Editing a minibinder against a PemK/MazF family toxin

A proline at the start of a short helix marks this site on the target, a type II toxin-antitoxin system toxin of the PemK/MazF family. Nearby lie alanines, leucines, arginines and a glycine-rich loop.

Target sequence: MFSDKRRGDIWWMVDTHRKPADTCLIRGDRPVIVVSSDSANQTGNTVTVVPMTSSPARLARGDGYCDNVLLLGYGEPSMALPRQVHGADRADLQQYLGHLTDADMRRLDAALQSALGL

Starting binder, 91 residues: MSEEVRELAEEMRENPEKYEIDEDDGDVSLEEAALALLIARMIQDSPKEGKPVTREELEEYADERRDPSMSGFFENALEALEDRLEEVARQ

Predicted structure:
Amino acid sequence: MFSDKRRGDIWWMVDTHRKPADTCLIRGDRPVIVVSSDSANQTGNTVTVVPMTSSPARLARGDGYCDNVLLLGYGEPSMALPRQVHGADRADLQQYLGHLTDADMRRLDAALQSALGL
Amino acid sequence: MSEEVRELAEEMRENPEKYEIDEDDGDVSLEEAALALLIARMIQDSPKEGKPVTREELEEYADERRDPSMSGFFENALEALEDRLEEVARQ
């Protein structure tokens, strides 16, 4: 297999890009979920990811936008943030952390479709 | 359970860096954050402890706080609980 990144994998991503101090985007090194297709992951130097947060305050309001997904059983209770889906350099995904269950992947798929208008 | 929420909220107040409390989270009370974390841990840990959380127990937790700002969290938590109960039943 050309790529060790598969759709549904959870990887620790190093945040190598500075964002403005007033950004509303999630920042910092964090777990991300690979959501690009397995065929896309085998070509080129990028993958597409959805970031995760374990902030308890974001968990409490995690559905201020109905697209967020509560993820349990992977370590700290976390929330996937599908509206912040973005491209990433595959080299920034530095540590494999696990893989989503089929049930959680289905919930994330539905949330991505909703967030992206598909 | 309300005592556990108060204790965790107090710990978050005393240790904001440990719980990643920041300015983006300013419109959520520490009590709301603590409740969300306790519920998430309860759902996550209950299969390992041999006492699965029920929908009734989760709804009872929600009734103790009755905060409309957390309604989306409770919907997410019910979905996660139902998926975990189905996963356990297949074992």

Every structure and binding outcome described here is a computational prediction, not a measurement. The binder's second helix covers the target's P56, A60 and P77, while its fourth runs past the target's L70, L72 and R107. Each design is made from and compared with the reference, the best design so far, and its edits are dropped unless it takes that place.

What happens with E20D and D45K? The binder's loop residue E20 grazes the target's S54 and S55, and D45 in the second helix has no steady partner. Predicted affinity is about the same. D20 rests against the target's S55, apparently to little effect, and K45 finds no partner.

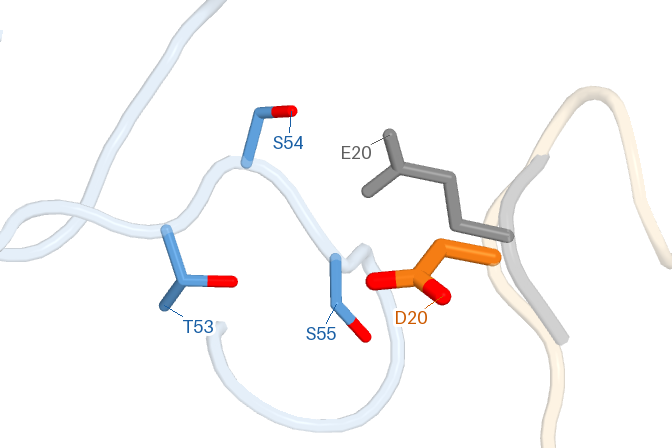
E20D beside the target's T53, S54 and S55, with the old side chain gray, the new one orange and target residues blue. Only one of the repeated predictions is pictured each time, with dashes for its possible hydrogen bonds; only those that persist from model to model count as bonds in the text.

How do D25S and E32F fare? The binder's loop residue D25 lies against the target's A57, and E32 in the second helix brushes its A60. Predicted affinity is lower. S25 only skims the target's S55 and A57, F32 gains no real contact, and the binder's V28, A36 and D83 each lose one. Thinner packing may be responsible, though the two edits cannot be separated.

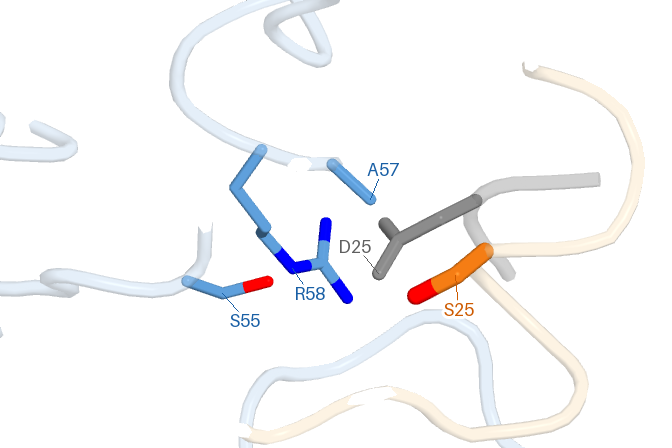
D25S with the target's S55, A57 and R58.

What about N76Q and A80I, both in the fourth helix? N76 hydrogen-bonds to the backbone of the target's N68 and L70 and leans on L70, while A80 hardly reaches its L70, L72 and R107. The pair is expected to enhance affinity, and this design becomes the reference. Q76 keeps both hydrogen bonds and adds contact with the target's V69, and I80 settles against both leucines. The binder's D83 also moves clear of the target's A103 and like-charged D104. The longer side chains probably fill space over a hydrophobic patch, but neither can be credited alone.

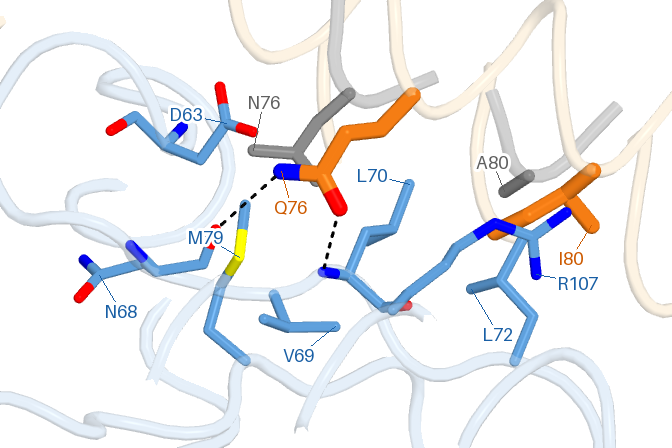
N76Q and A80I with the target's N68, V69, L70 and L72.

What do R41Q and S69H do? R41 in the second helix skims the target's E76 and P77, and the loop residue S69 skims its A60 and R61. Predicted affinity hardly moves. Q41 still brushes the target's P77, and H69 forms a backbone-to-backbone hydrogen bond with its G62, which may simply replace bonds to water.

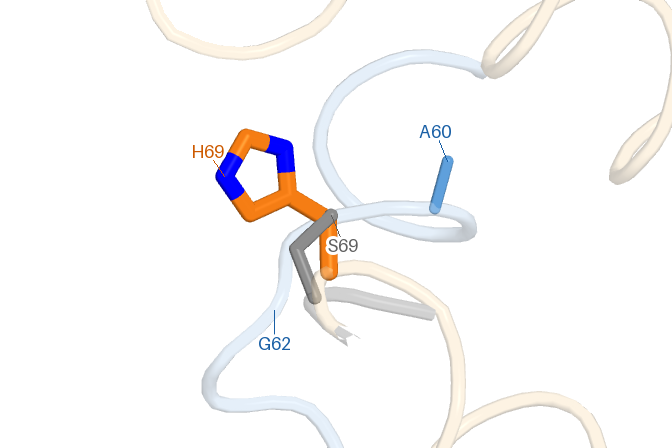
S69H near the target's A60 and G62.

How does the interface respond to V28Y and G72H? The loop residue V28 sits against the target's A57 and R61, and G72 in the fourth helix grazes its G62, D63 and G64. The pair is computed to be neutral. Y28 keeps only the A57 contact. H72 lies against the target's C66 and hydrogen-bonds to the backbone of C66 and N68, and the binder's D27 gains a backbone hydrogen bond to the target's R61. Gains and losses may cancel.

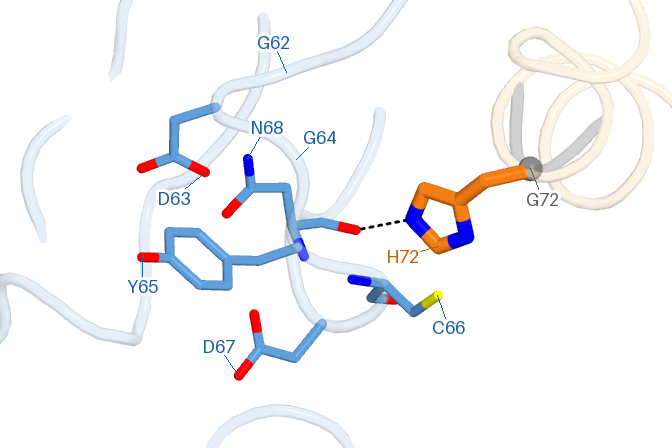
G72H beside the target's G62, D63, G64, C66 and N68.

What comes of D67S and E75R? The loop residue D67 has no steady partner, and E75 in the fourth helix sits near the target's like-charged D63. Predicted affinity is higher, so both edits enter the reference. Neither new side chain holds a target contact. Two negative charges are gone, including the one near D63, but the contacts do not establish why the design improves.

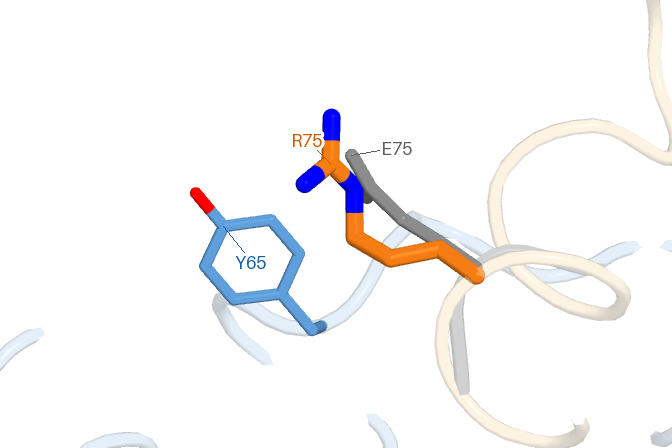
E75R near the target's Y65.

What if V53I is paired with the reversal R75E? Neither the loop residue V53 nor R75 has lasting contact with the target. No real change in affinity is expected. I53 and E75 make no steady contact either, suggesting that arginine at 75 is not essential to the earlier gain.

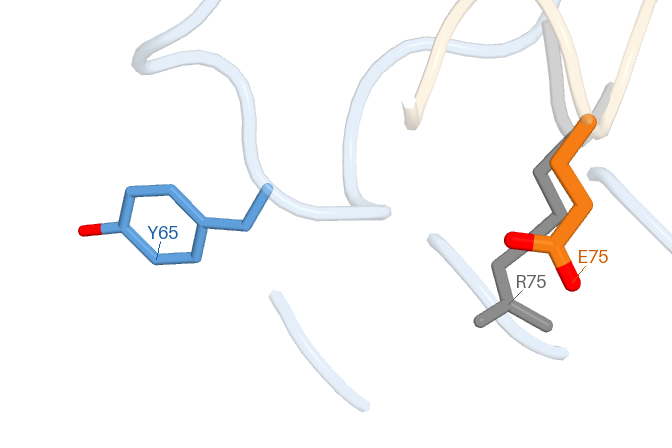
R75E near the target's Y65.

How do two tyrosines, D27Y and I80Y, work out? The loop residue D27 forms a salt bridge with the target's R61, and I80 covers its L70 and L72. The pair is computed to be unfavorable. Y27 has no steady partner, while Y80 keeps contact with the target's L72 and hydrogen-bonds to its backbone but leaves L70. The lost salt bridge, a poorer fit of the flat ring, or both could explain this.

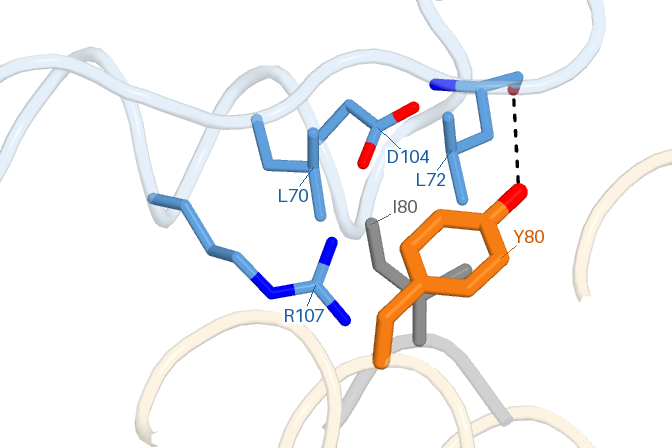
I80Y with the target's L70, L72, D104 and R107.

What follows from A33F and F73M? A33 in the second helix rests on the target's P56, and F73 in the fourth on its L70. Predicted affinity is much lower. F33 spreads over the target's P56, A57 and A60, and M73 still meets L70. Despite new contacts elsewhere, the binder's L37 loses the target's P56 and V28 loses its R61. A ring at 33 may crowd a tight junction, and methionine may fill position 73 less well.

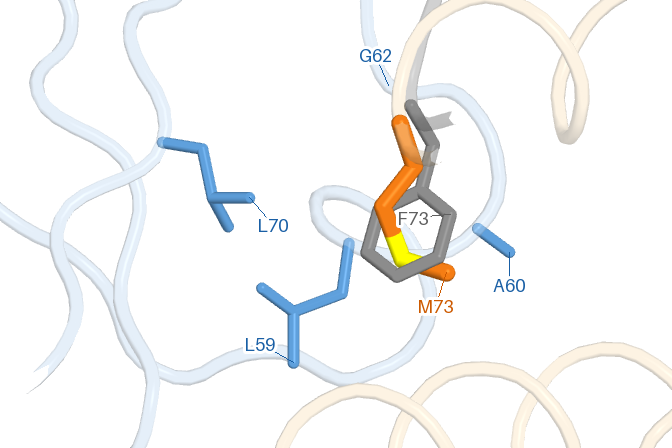
F73M with the target's L59, A60, G62 and L70.

What is the effect of A36L and Q76W? A36 in the second helix nestles against the target's L59 and A60, and Q76 bonds to the backbone of its N68 and L70. These edits are expected to reduce affinity. The binder shifts position: L36 touches only the target's A60, and W76 meets its Y65, giving up both hydrogen bonds. The binder's E20 and D22 find new polar partners, but D27, M70 and F73 lose contacts. The added bulk probably does not fit the original arrangement.

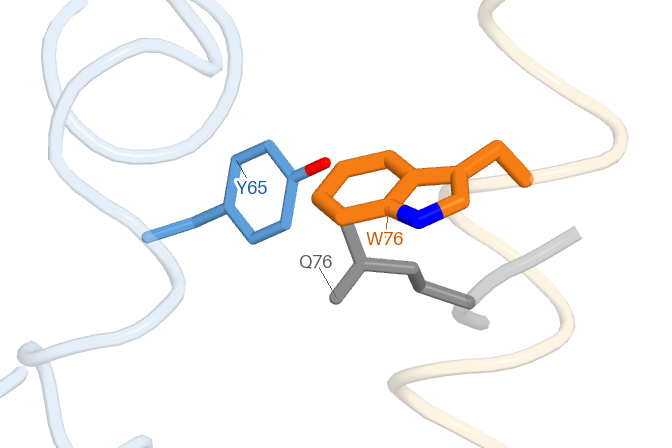
Q76W near the target's Y65, with the old binder overlaid on the new pose.

What about K51E together with R75E? Neither the loop residue K51 nor R75 holds on to the target. Predicted affinity is essentially unchanged. Both glutamates also lack partners, although the binder's E20 and Q76 pick up contacts. Again, the charge at 75 seems to matter little.

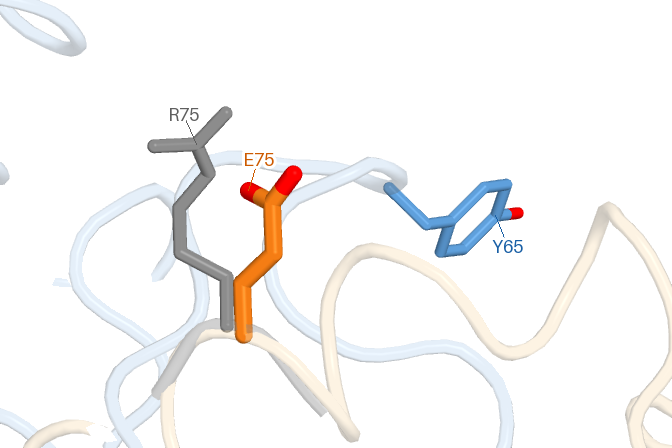
R75E beside the target's Y65.

How do L78R and D83E, in the fourth helix, compare? L78 has no steady target contact, and D83 forms a salt bridge with the target's R107. The pair is computed to be favorable and is carried into the reference. R78 has no target partner, while E83 keeps the bridge but comes near the target's like-charged D104. These contacts do not explain the gain. Both new residues suit a helix, which might help the binder's own fold.

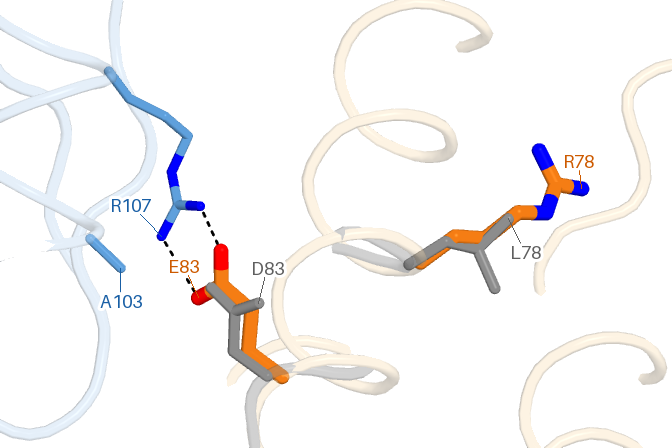
D83E and L78R with the target's A103 and R107.

What do S2D and D24E bring? S2 in the first helix and D24 in a loop both lack steady target contacts. Predicted affinity stays about level. D2 remains unpaired, while E24 touches the target's C24 and makes a backbone hydrogen bond to its R61. These additions are probably too peripheral to count.

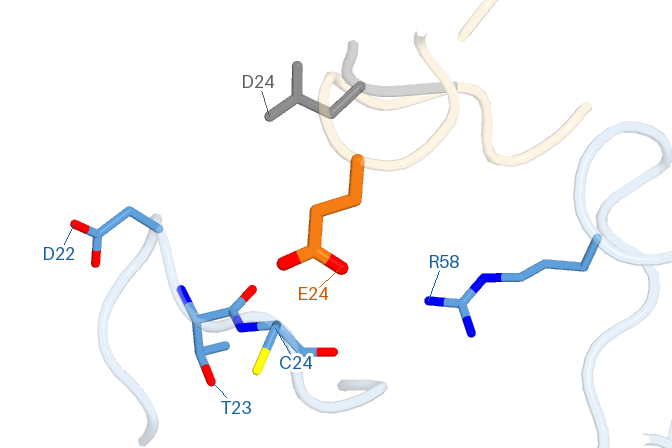
D24E near the target's D22, T23, C24 and R58.

What happens with the loop edits E23P and S69Q? E23 has no regular partner, and S69 brushes the target's A60 and R61. The result is computed to be neutral. P23 is unpaired and Q69 brushes the same residues. The binder's D25 loses the target's A57 and D27 loses its bridge to R61, suggesting that neither contact is indispensable.

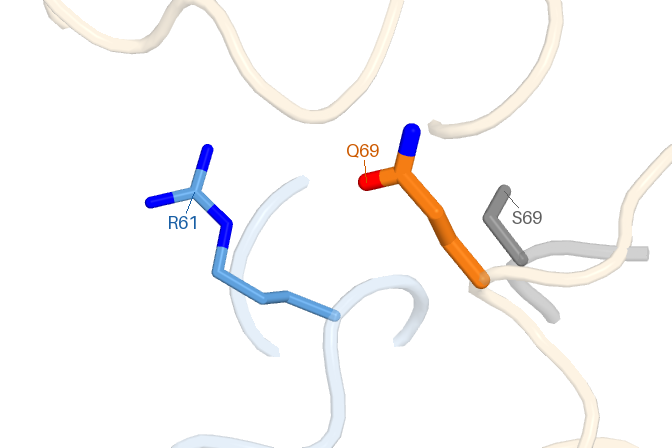
S69Q near the target's R61.

Where do F73S and E83I lead? F73 now lies across the target's L59, A60 and L70, and E83 pairs with its R107 near D104. They are expected to reduce affinity sharply. Neither new residue holds a contact, and the binder shifts. Its E20 gains polar partners, but D27 and M70 lose contacts, as does Q76 with the backbone of the target's N68. Removing a ring from a hydrophobic cluster is a plausible cause, though the edit at 83 may contribute.

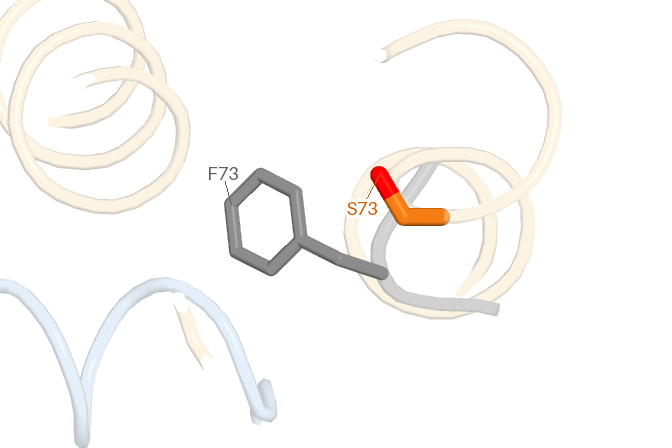
F73S, with the old binder overlaid on the new pose and no target residue close enough to be drawn.

What if D24E and S69Q are combined? D24 has no steady partner, and S69 skims the target's A60 and R61. Predicted affinity is much the same. E24 makes no lasting contact this time, and Q69 adds only a light touch on the target's G62. Both positions appear tolerant.

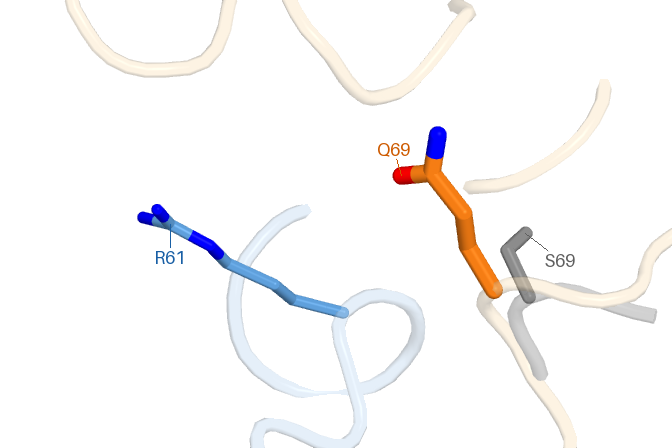
S69Q beside the target's R61.

And D24E with A40S? D24 is unpaired, while A40 in the second helix sits against the target's P77. Affinity is expected to hold steady. E24 makes a backbone hydrogen bond to the target's R61, and S40 keeps the P77 contact, probably because serine is nearly as small as alanine.

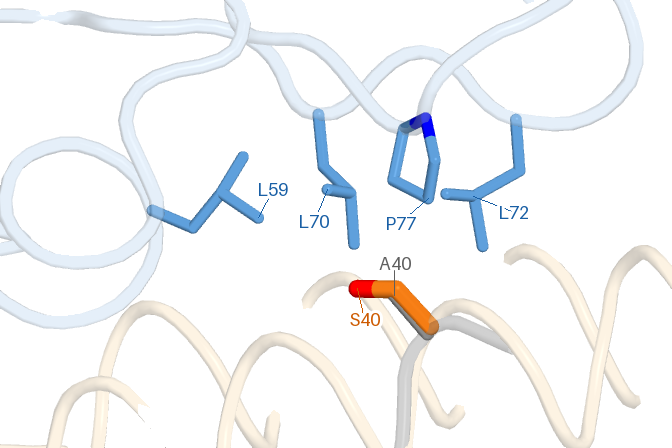
A40S with the target's L59, L70, L72 and P77.

How do D22P and E83T turn out? The binder's loop residue D22 grazes the target's R58, and E83 bridges to its R107. The pair is computed to make little difference. P22 has no partner and T83 merely brushes the target's A103. The binder's Q76 and I80 now reach the target's R107, perhaps compensating for the lost bridge. If that bridge is dispensable, F73S is the likelier cause of the earlier sharp drop.

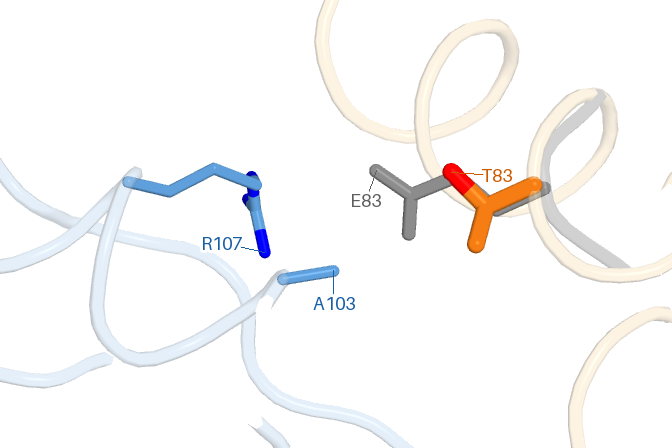
E83T with the target's A103 and R107.

What about D22I and E32Q? The binder's D22 and E32 only skim the target's R58 and A60, respectively. Predicted affinity is about unchanged. I22 has no steady contact and Q32 skims A60 as before, so neither charge seems important.

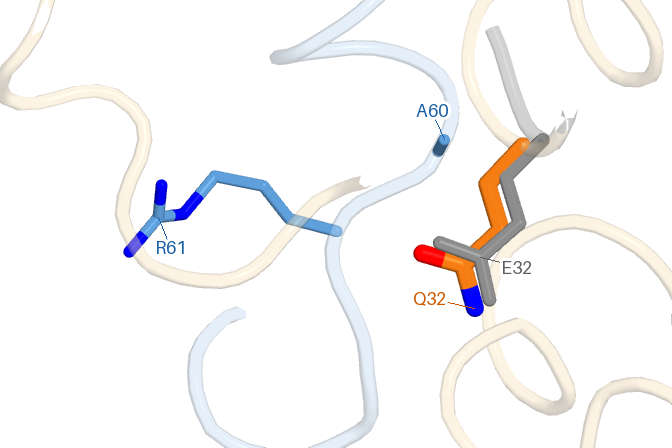
E32Q near the target's A60 and R61.

The best design overall is the reference containing D67S, E75R, N76Q, L78R, A80I and D83E. Its modelled interface is confident, and its predicted affinity is much higher than that of the starting binder.

Final sequence: MSEEVRELAEEMRENPEKYEIDEDDGDVSLEEAALALLIARMIQDSPKEGKPVTREELEEYADERRSPSMSGFFRQAREILEERLEEVARQ

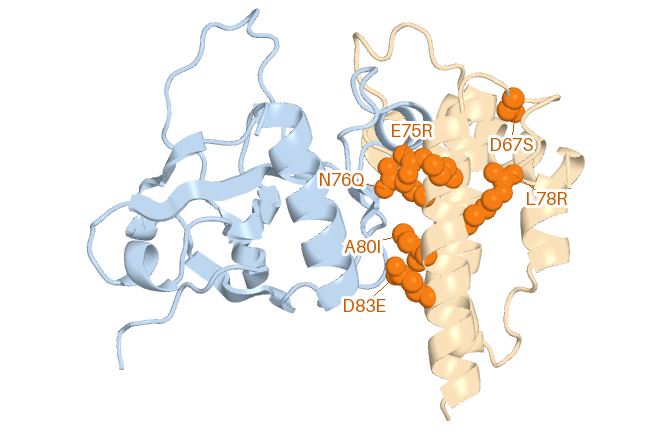
The final complex, with the target pale blue, the binder pale orange and side chains that differ from the start as orange spheres.

What does this target want from a binder? The predictions favor close hydrophobic packing with polar groups bonded to the target's backbone, though paired edits leave individual roles inferred. In the second helix, they favor small residues at 33, 36 and 40 against the target's P56, L59, A60 and P77. The binder's L37 and I43 add packing, and Q44 bonds to the backbone of the target's G73 and G75, but these were never varied. In the fourth helix, they favor phenylalanine at 73 over the target's L59, A60 and L70, glutamine at 76 for the backbone of its N68 and L70, and isoleucine at 80 across its L70 and L72.

The binder's positions 22, 24, 69 and 75 look flexible, and the salt bridges from 27 and 83 can each be lost without a predicted cost. The predictions argue against bulk at 33 or 36, large rings at 76 or 80, and giving up F73.